A binder for this acyl carrier protein from Gammaproteobacteria faces a mixed chemical problem. The site is a helical surface where glutamates and an aspartate lie among leucine, valine, isoleucine and phenylalanine, so covering the greasy side chains means living next to negative charges. Every structure and binding outcome here comes from a computer model, and none has been measured at the bench.

The target sequence is: MTSIQNQIEELLGTFWDEREIAIASDPTSINDLGAPMDSLTACEAMIDIDVIVGKKVPVEVVIRNGGYESRDQFIQQVTEGVLTYLGKGNE

The starting binder, a nanobody, is: EVQLVESGGGLVQAGGSLGLSCSASGLISSIIFMGWYRQAPGKQREFVARIFKDGSTDYADTVKGRFTISRDNAKNTVYLQMNSLKPEDTAVYYCSSYLLLRGQYWGQGTLVTVSS

Residues are numbered straight along each chain, without an antibody numbering scheme. Every swap is in the nanobody, and each mutant is built from and compared with the working design, the best one so far.

What happens with lysine in place of both Ser30 and Phe52? Ser30, in CDR1, hydrogen-bonds to target Glu18, while Phe52, in CDR2, rests against target Gln7 and Ile52.

Prediction: The mutant is predicted to bind much worse, and the model cannot place it reliably. Losing a hydrophobic ring may cost more than positive charge gains on an acidic target, though the two swaps cannot be separated.

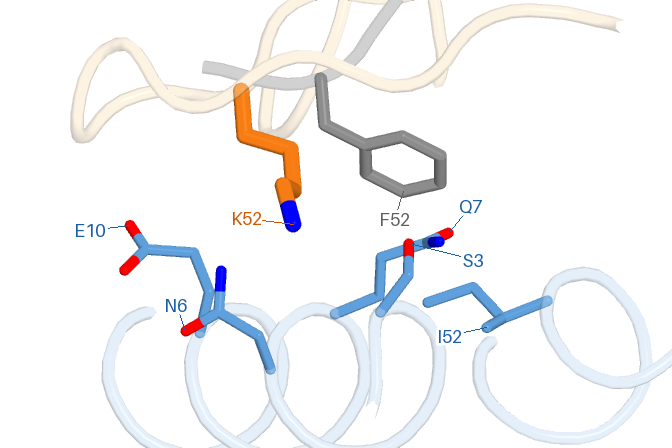
Lysine in place of Phe52 near target Gln7, Glu10 and Ile52, with the old side chain gray, the new one orange and target residues blue. Here and below, any dashes link polar atoms that lie close in one sampled model; some don't hold up in repeat predictions, and the text doesn't count them.

How about arginine in place of Ser29, proline in place of Ser56 and histidine in place of Tyr98? Ser29 grazes target Glu18, and Ser56 hydrogen-bonds to target Gln7. Tyr98, in CDR3, hydrogen-bonds to target Asp48 and lies against it and Val51.

Prediction: The set is predicted to be very damaging, leaving no trustworthy pose. Proline has no hydroxyl and histidine offers less hydrophobic surface, so either could be responsible.

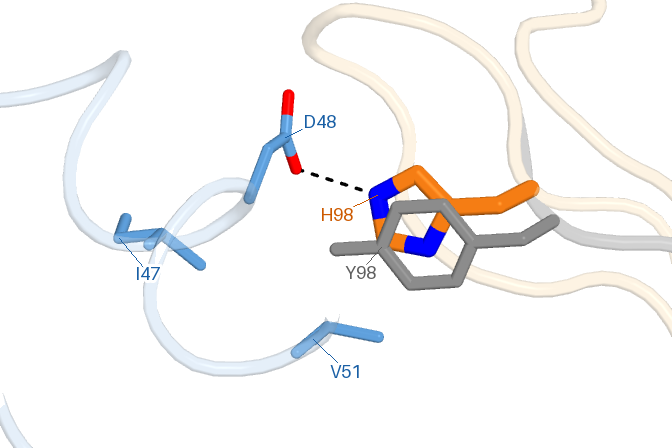
Histidine in place of Tyr98, with target Ile47, Asp48 and Val51.

What does glycine in place of both Ser30 and Tyr98 do, together with arginine in place of Leu101? Besides the bonds to target Glu18 and Asp48 just described, this involves Leu101's contact with target Phe15 and its backbone hydrogen bond to Asp48.

Prediction: The swaps are predicted to be tolerated, with no clear gain, so the working design stands. The glycines contribute little contact, but Arg101 keeps the leucine's interactions and adds a salt bridge to Asp48. The binder also shifts position, and this rearrangement may offset the losses.

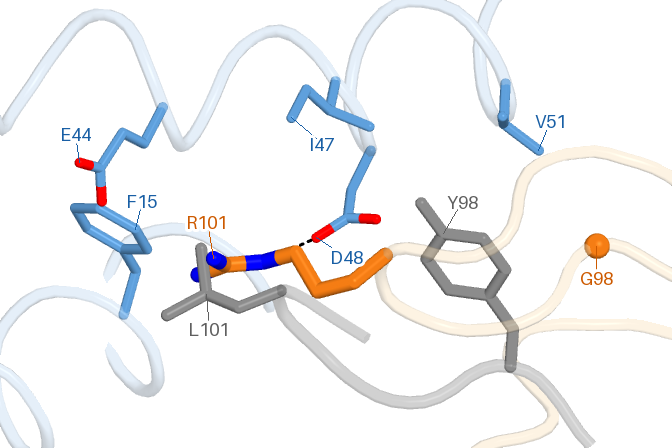
Arginine in place of Leu101 and glycine in place of Tyr98, with target Phe15, Glu44, Asp48 and Val51.

What about threonine in place of Phe52, tyrosine in place of Ser56 and leucine in place of Tyr98? The first two positions meet target Gln7, Phe52 also touches target Ile52, and Tyr98 covers target Asp48 and Val51.

Prediction: This mutant is predicted to bind worse, and its placement is uncertain. With three contacts altered at once, no single swap can be blamed.

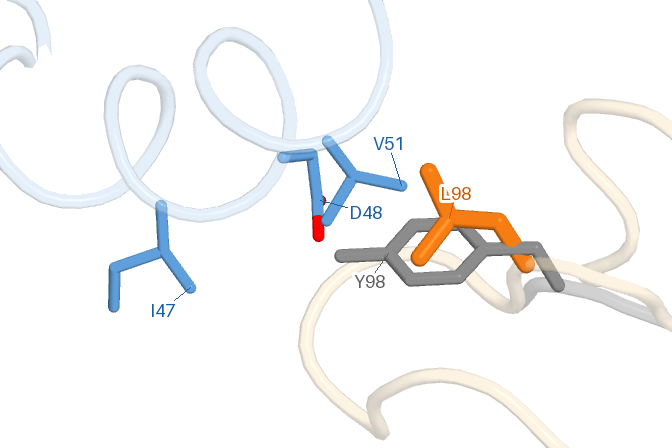
Leucine in place of Tyr98, beside target Ile47, Asp48 and Val51.

And serine in place of Tyr98 alone, exchanging the ring against target Asp48 and Val51 for a short side chain with a hydroxyl?

Prediction: The swap is predicted to be severely damaging, and no dependable pose emerges. Lost packing is a plausible cause. Glycine was tolerated here, but with two other swaps and a shifted pose.

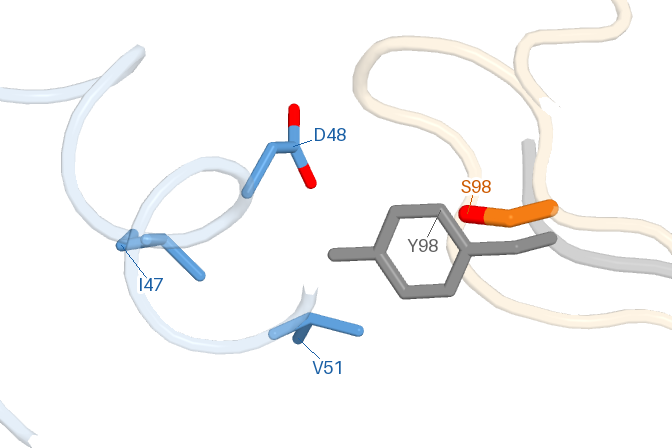
Serine in place of Tyr98, near target Ile47, Asp48 and Val51.

What comes of arginine in place of Ser30, the hydrogen-bond partner of target Glu18?

Prediction: It is predicted to bind better and becomes the working design. Arg30 lies along Glu18 and forms a salt bridge with it, while neighboring Ser29 gains a hydrogen bond to the same glutamate. A long, positive side chain probably suits this carboxylate better than a short, neutral one.

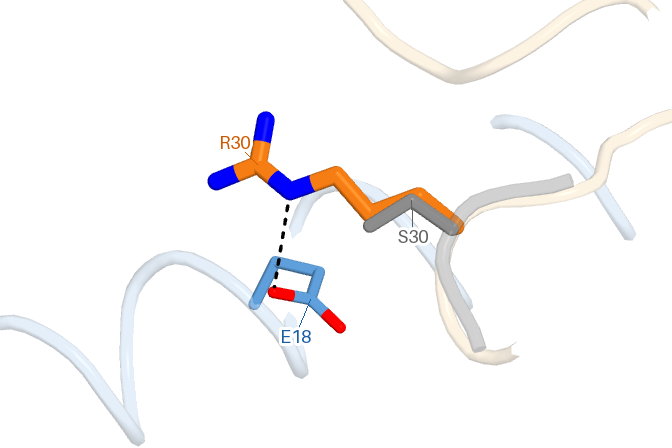
Arginine in place of Ser30, with target Glu18.

How does glutamate fare in place of Asp54? This CDR2 aspartate makes a backbone hydrogen bond to target Glu10, with the two negative charges close together.

Prediction: Predicted binding is essentially unchanged, and the swap is left behind. Glu54 touches target Asn6 instead of Glu10, perhaps giving up the hydrogen bond as it escapes the repulsion.

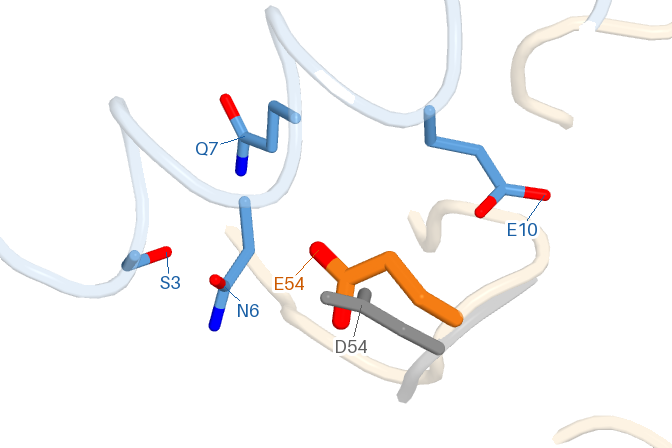
Glutamate in place of Asp54, with target Asn6, Gln7 and Glu10.

What about serine in place of Asp54 with leucine in place of Tyr98? The aspartate sits by target Glu10, and the tyrosine bonds to target Asp48 and touches Val51.

Prediction: The pair is predicted to be advantageous, and both swaps join Arg30 in the working design. Ser54 keeps the backbone bond to Glu10 and adds a side-chain one. Leu98 loses the hydrogen bond but packs against target Asp48, Val51 and Ile52. Relief of charge repulsion and a better hydrophobic fit could each contribute.

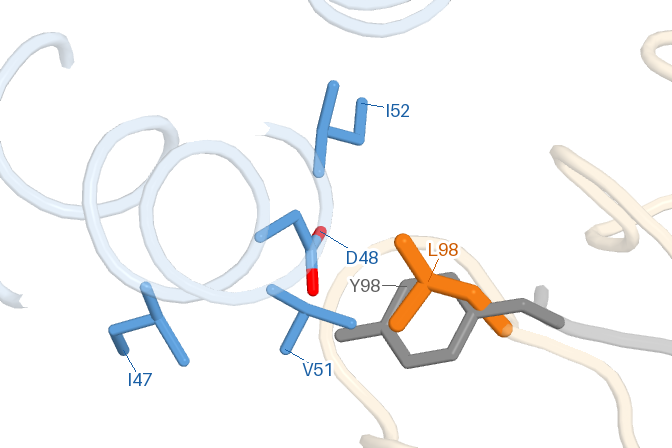
Leucine in place of Tyr98, among target Asp48, Val51 and Ile52.

What happens with arginine in place of Ser56, which hydrogen-bonds to target Gln7?

Prediction: Binding is predicted to be far worse. Arg56 forms a salt bridge with target Glu10 and touches Asn6, but the bond to Gln7 goes, as does binder Asp58's bond to target Ser3. The new charge pair apparently cannot repay the disruption of these short polar contacts.

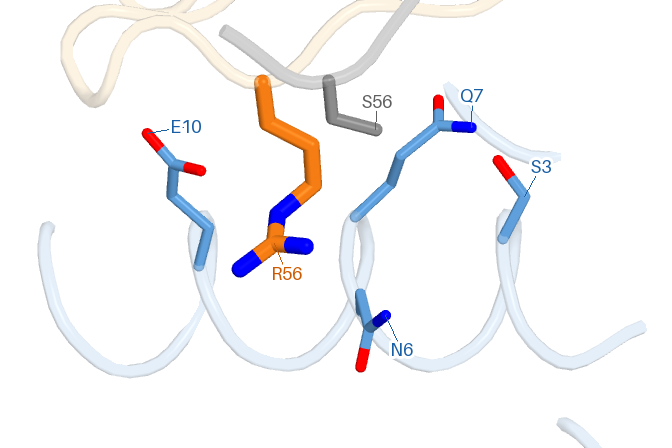
Arginine in place of Ser56, with target Ser3, Asn6, Gln7 and Glu10.

How about methionine in place of Phe52 and tyrosine in place of Leu98? Phe52 now touches target Gln7, Glu10 and Ile52, and Leu98 touches target Asp48, Val51 and Ile52.

Prediction: The combination is predicted to be strongly damaging. Met52 keeps the ring's partners, Tyr98 trades Ile52 for a hydrogen bond to Asp48, and binder Asp58 loses its bonds to target Ser3 and Gln7. These changes do not reveal which swap matters more.

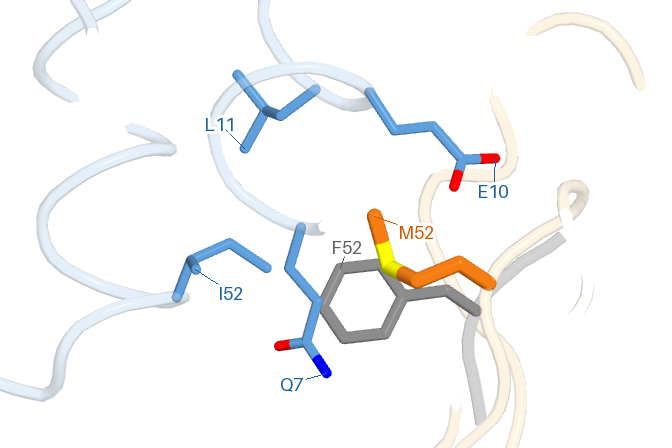
Methionine in place of Phe52, with target Gln7, Glu10 and Ile52.

What does tyrosine in place of Ser56 do alongside arginine in place of Leu98? The serine bonds to target Gln7, and the leucine lies over target Asp48, Val51 and Ile52.

Prediction: This mutant is predicted to bind much worse. Tyr56 leaves Gln7 for target Ser3 and Asn6, while Arg98 makes a salt bridge to Asp48 and keeps Val51 but loses Ile52. Binder Ile32 and Phe33 also lose contacts, suggesting that the larger residues disturb the overall fit.

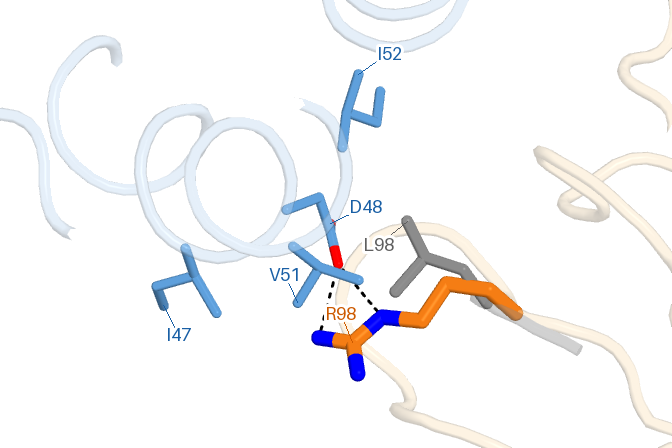
Arginine in place of Leu98, with target Asp48, Val51 and Ile52.

What about tyrosine in place of Arg50, glycine in place of Ser56 and isoleucine in place of Thr57? Arg50 and Ser56 hydrogen-bond to target Gln7, which Thr57 only brushes. Arg50 also leans on target Ile52 and bonds to its backbone.

Prediction: The trio is predicted to be highly damaging. Tyr50 merely rests on Gln7, the other two make no lasting contact, and binder Phe33 and Phe52 come away from target Ile52. The missing hydrogen bonds may have held CDR2 in position.

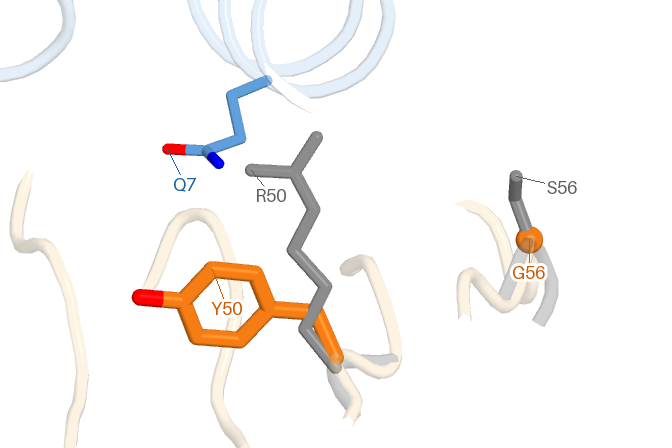
Tyrosine in place of Arg50 and glycine in place of Ser56 near target Gln7, with the old binder laid onto the new pose.

How does asparagine do in place of Asp58, which hydrogen-bonds to target Ser3 and Gln7?

Prediction: The swap is predicted to be neutral and is not kept. Asn58 makes both bonds, so the negative charge seems unnecessary for pairing with these uncharged partners.

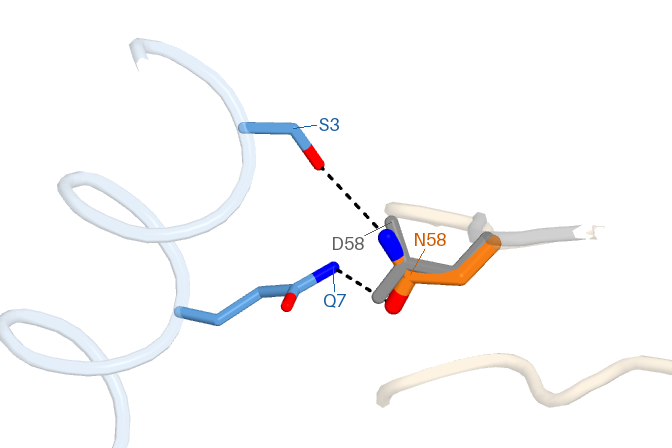
Asparagine in place of Asp58, with target Ser3 and Gln7.

What follows from glycine in place of Asp58, isoleucine in place of Leu98 and threonine in place of Leu101? Asp58 bonds to target Ser3 and Gln7, Leu98 covers target Asp48, Val51 and Ile52, and Leu101 packs against target Phe15 and Glu44.

Prediction: Far worse binding is predicted, and the model settles on no convincing complex. Glycine removes a hydrogen-bonding side chain and the other swaps reshape CDR3's packing, so several causes are possible.

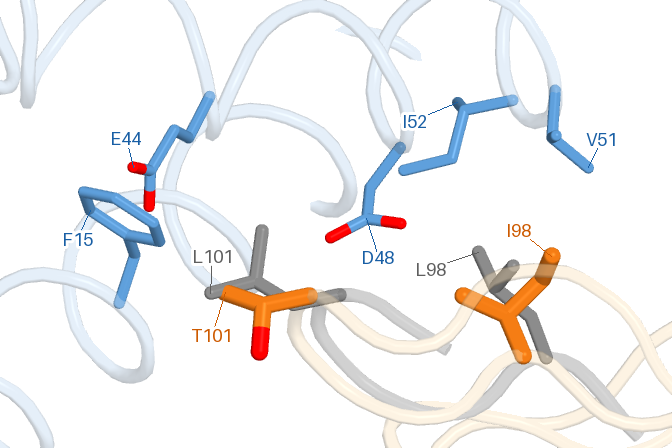
Threonine in place of Leu101 and isoleucine in place of Leu98, with target Phe15, Glu44, Asp48, Val51 and Ile52.

What about tyrosine in place of Leu98, phenylalanine in place of Leu100 and arginine in place of Leu101? In order, these leucines touch target Asp48, Val51 and Ile52; Thr14, Phe15 and Glu18; and Phe15 and Glu44.

Prediction: The mutant is predicted to bind substantially worse. Phe100 adds target Leu11 and Arg101 forms a salt bridge to Glu44, yet position 98 and binder Phe33 and Arg50 all stop packing on target Ile52. Bulkier residues may hold the binder away from it.

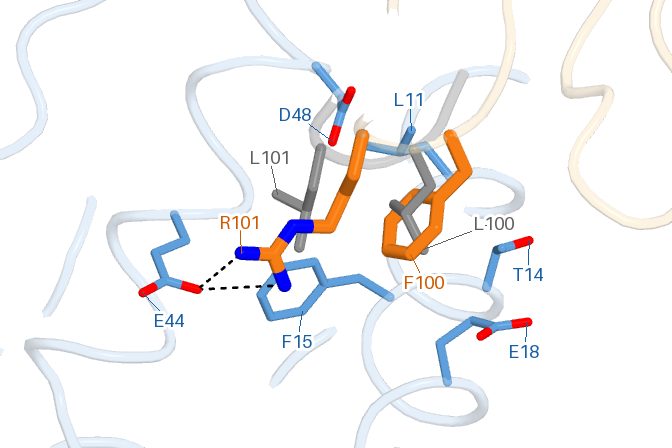
Phenylalanine in place of Leu100 and arginine in place of Leu101, with target Leu11, Thr14, Phe15, Glu18 and Glu44.

And arginine in place of Leu101 by itself, where the leucine touches target Phe15 and Glu44 and bonds through its backbone to Asp48?

Prediction: It is predicted to be tolerated without benefit, so leucine stays. Arg101 keeps Phe15 and the backbone bond and pairs with Glu44. The previous loss therefore probably involves the rings at 98 or 100.

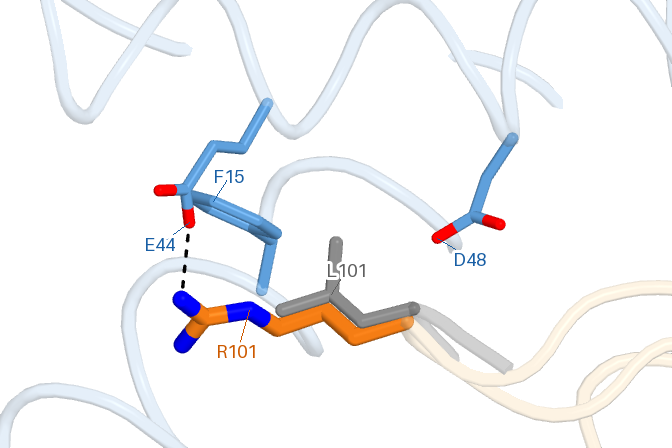
Arginine in place of Leu101, with target Phe15, Glu44 and Asp48.

What happens with arginine in place of Ser54, asparagine in place of Asp58 and methionine in place of Gln104? Ser54 hydrogen-bonds to target Glu10 and Asp58 to target Ser3 and Gln7, while Gln104, in CDR3, touches target Val51.

Prediction: This set is predicted to bind better, and all three swaps enter the working design. Arg54 keeps the backbone bond and lies against Glu10, Asn58 holds Gln7, and Met104 only skims Val51. Asn58 alone made no difference, so positive charge near Glu10 is a plausible contributor, though unproven and without a salt bridge.

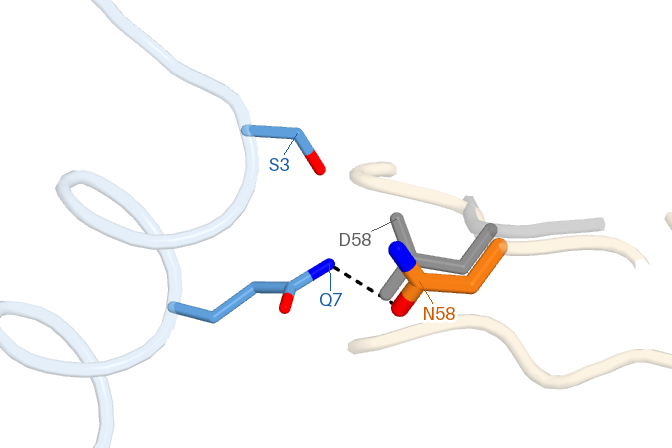
Asparagine in place of Asp58, beside target Ser3 and Gln7.

How about lysine in place of Arg54, which rests on target Glu10 and bonds to it through the backbone?

Prediction: Predicted binding stays about level, and arginine is retained. Lys54 makes the same contacts, suggesting that either long, positive side chain serves.

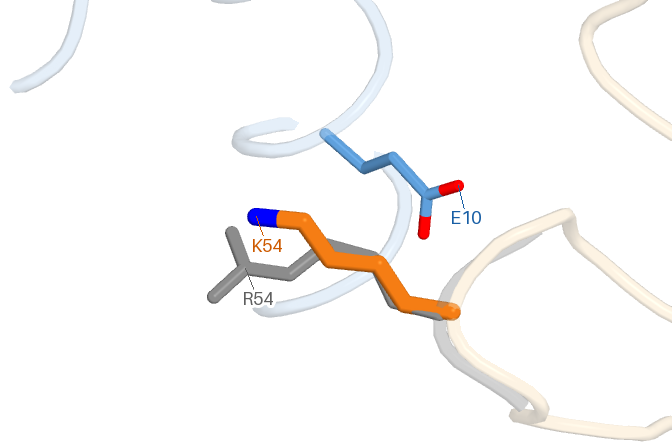
Lysine in place of Arg54, with target Glu10.

What about leucine in place of Arg50 and tyrosine in place of Asn58? Both old residues hydrogen-bond to target Gln7, and Arg50 also holds target Ile52 by packing and a bond to its backbone.

Prediction: The pair is predicted to be very damaging, with no reliable pose. Leucine cannot supply arginine's hydrogen bonds and tyrosine may crowd Gln7, but neither is tested alone.

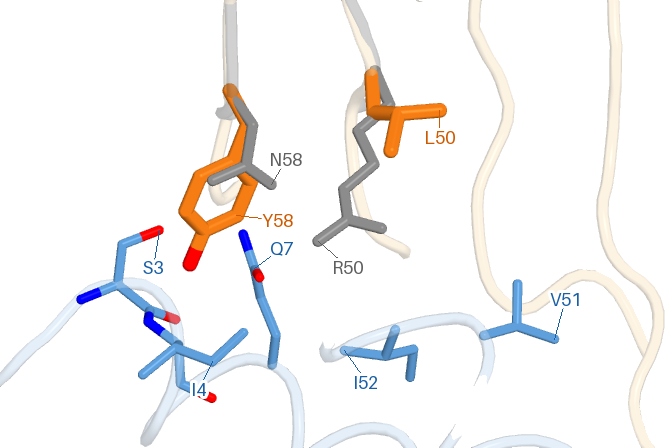
Tyrosine in place of Asn58 and leucine in place of Arg50 near target Ser3, Gln7, Val51 and Ile52, with the mutant laid onto the earlier design's pose.

The best design overall carries Arg30, Arg54, Asn58, Leu98 and Met104. It is predicted to bind far better than the starting nanobody, and its interface is modelled with confidence.

Its sequence is: EVQLVESGGGLVQAGGSLGLSCSASGLISRIIFMGWYRQAPGKQREFVARIFKRGSTNYADTVKGRFTISRDNAKNTVYLQMNSLKPEDTAVYYCSSLLLLRGMYWGQGTLVTVSS

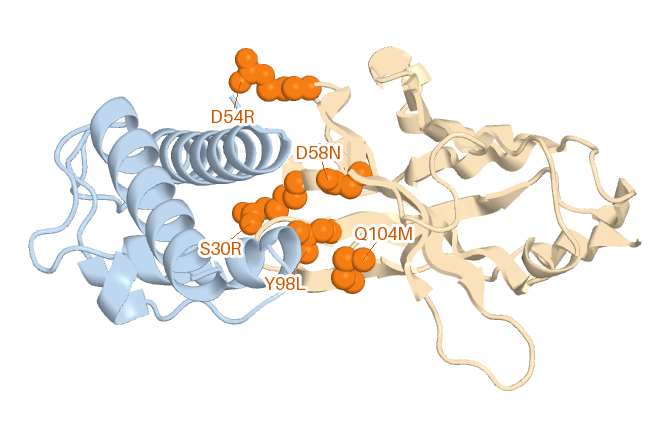
The whole final complex, with the target pale blue, the binder pale orange and side chains that differ from the start as orange spheres.

For this target, the predictions favor hydrophobic packing flanked by well-placed polar groups. Binder Leu98 and Phe33 cover target Val51, Phe52 meets target Ile52, and Ile32, Leu100 and Leu101 together cover target Leu11, Thr14 and Phe15. Arginine also serves at 101. Around target Gln7, they favor hydrogen bonds from Arg50, a small Ser56, and asparagine or aspartate at 58. On the acidic side, they favor arginine at 30 for target Glu18, and arginine or lysine at 54 beside target Glu10.

The predictions argue against bulk at 56 and against serine as a lone replacement at 98. Every mutant replacing Arg50 or Phe52 also loses ground, though always with other swaps present. Above all, a salt bridge is no guarantee even on this acidic surface: the predictions favor added charge only where the surrounding packing and hydrogen bonds largely survive.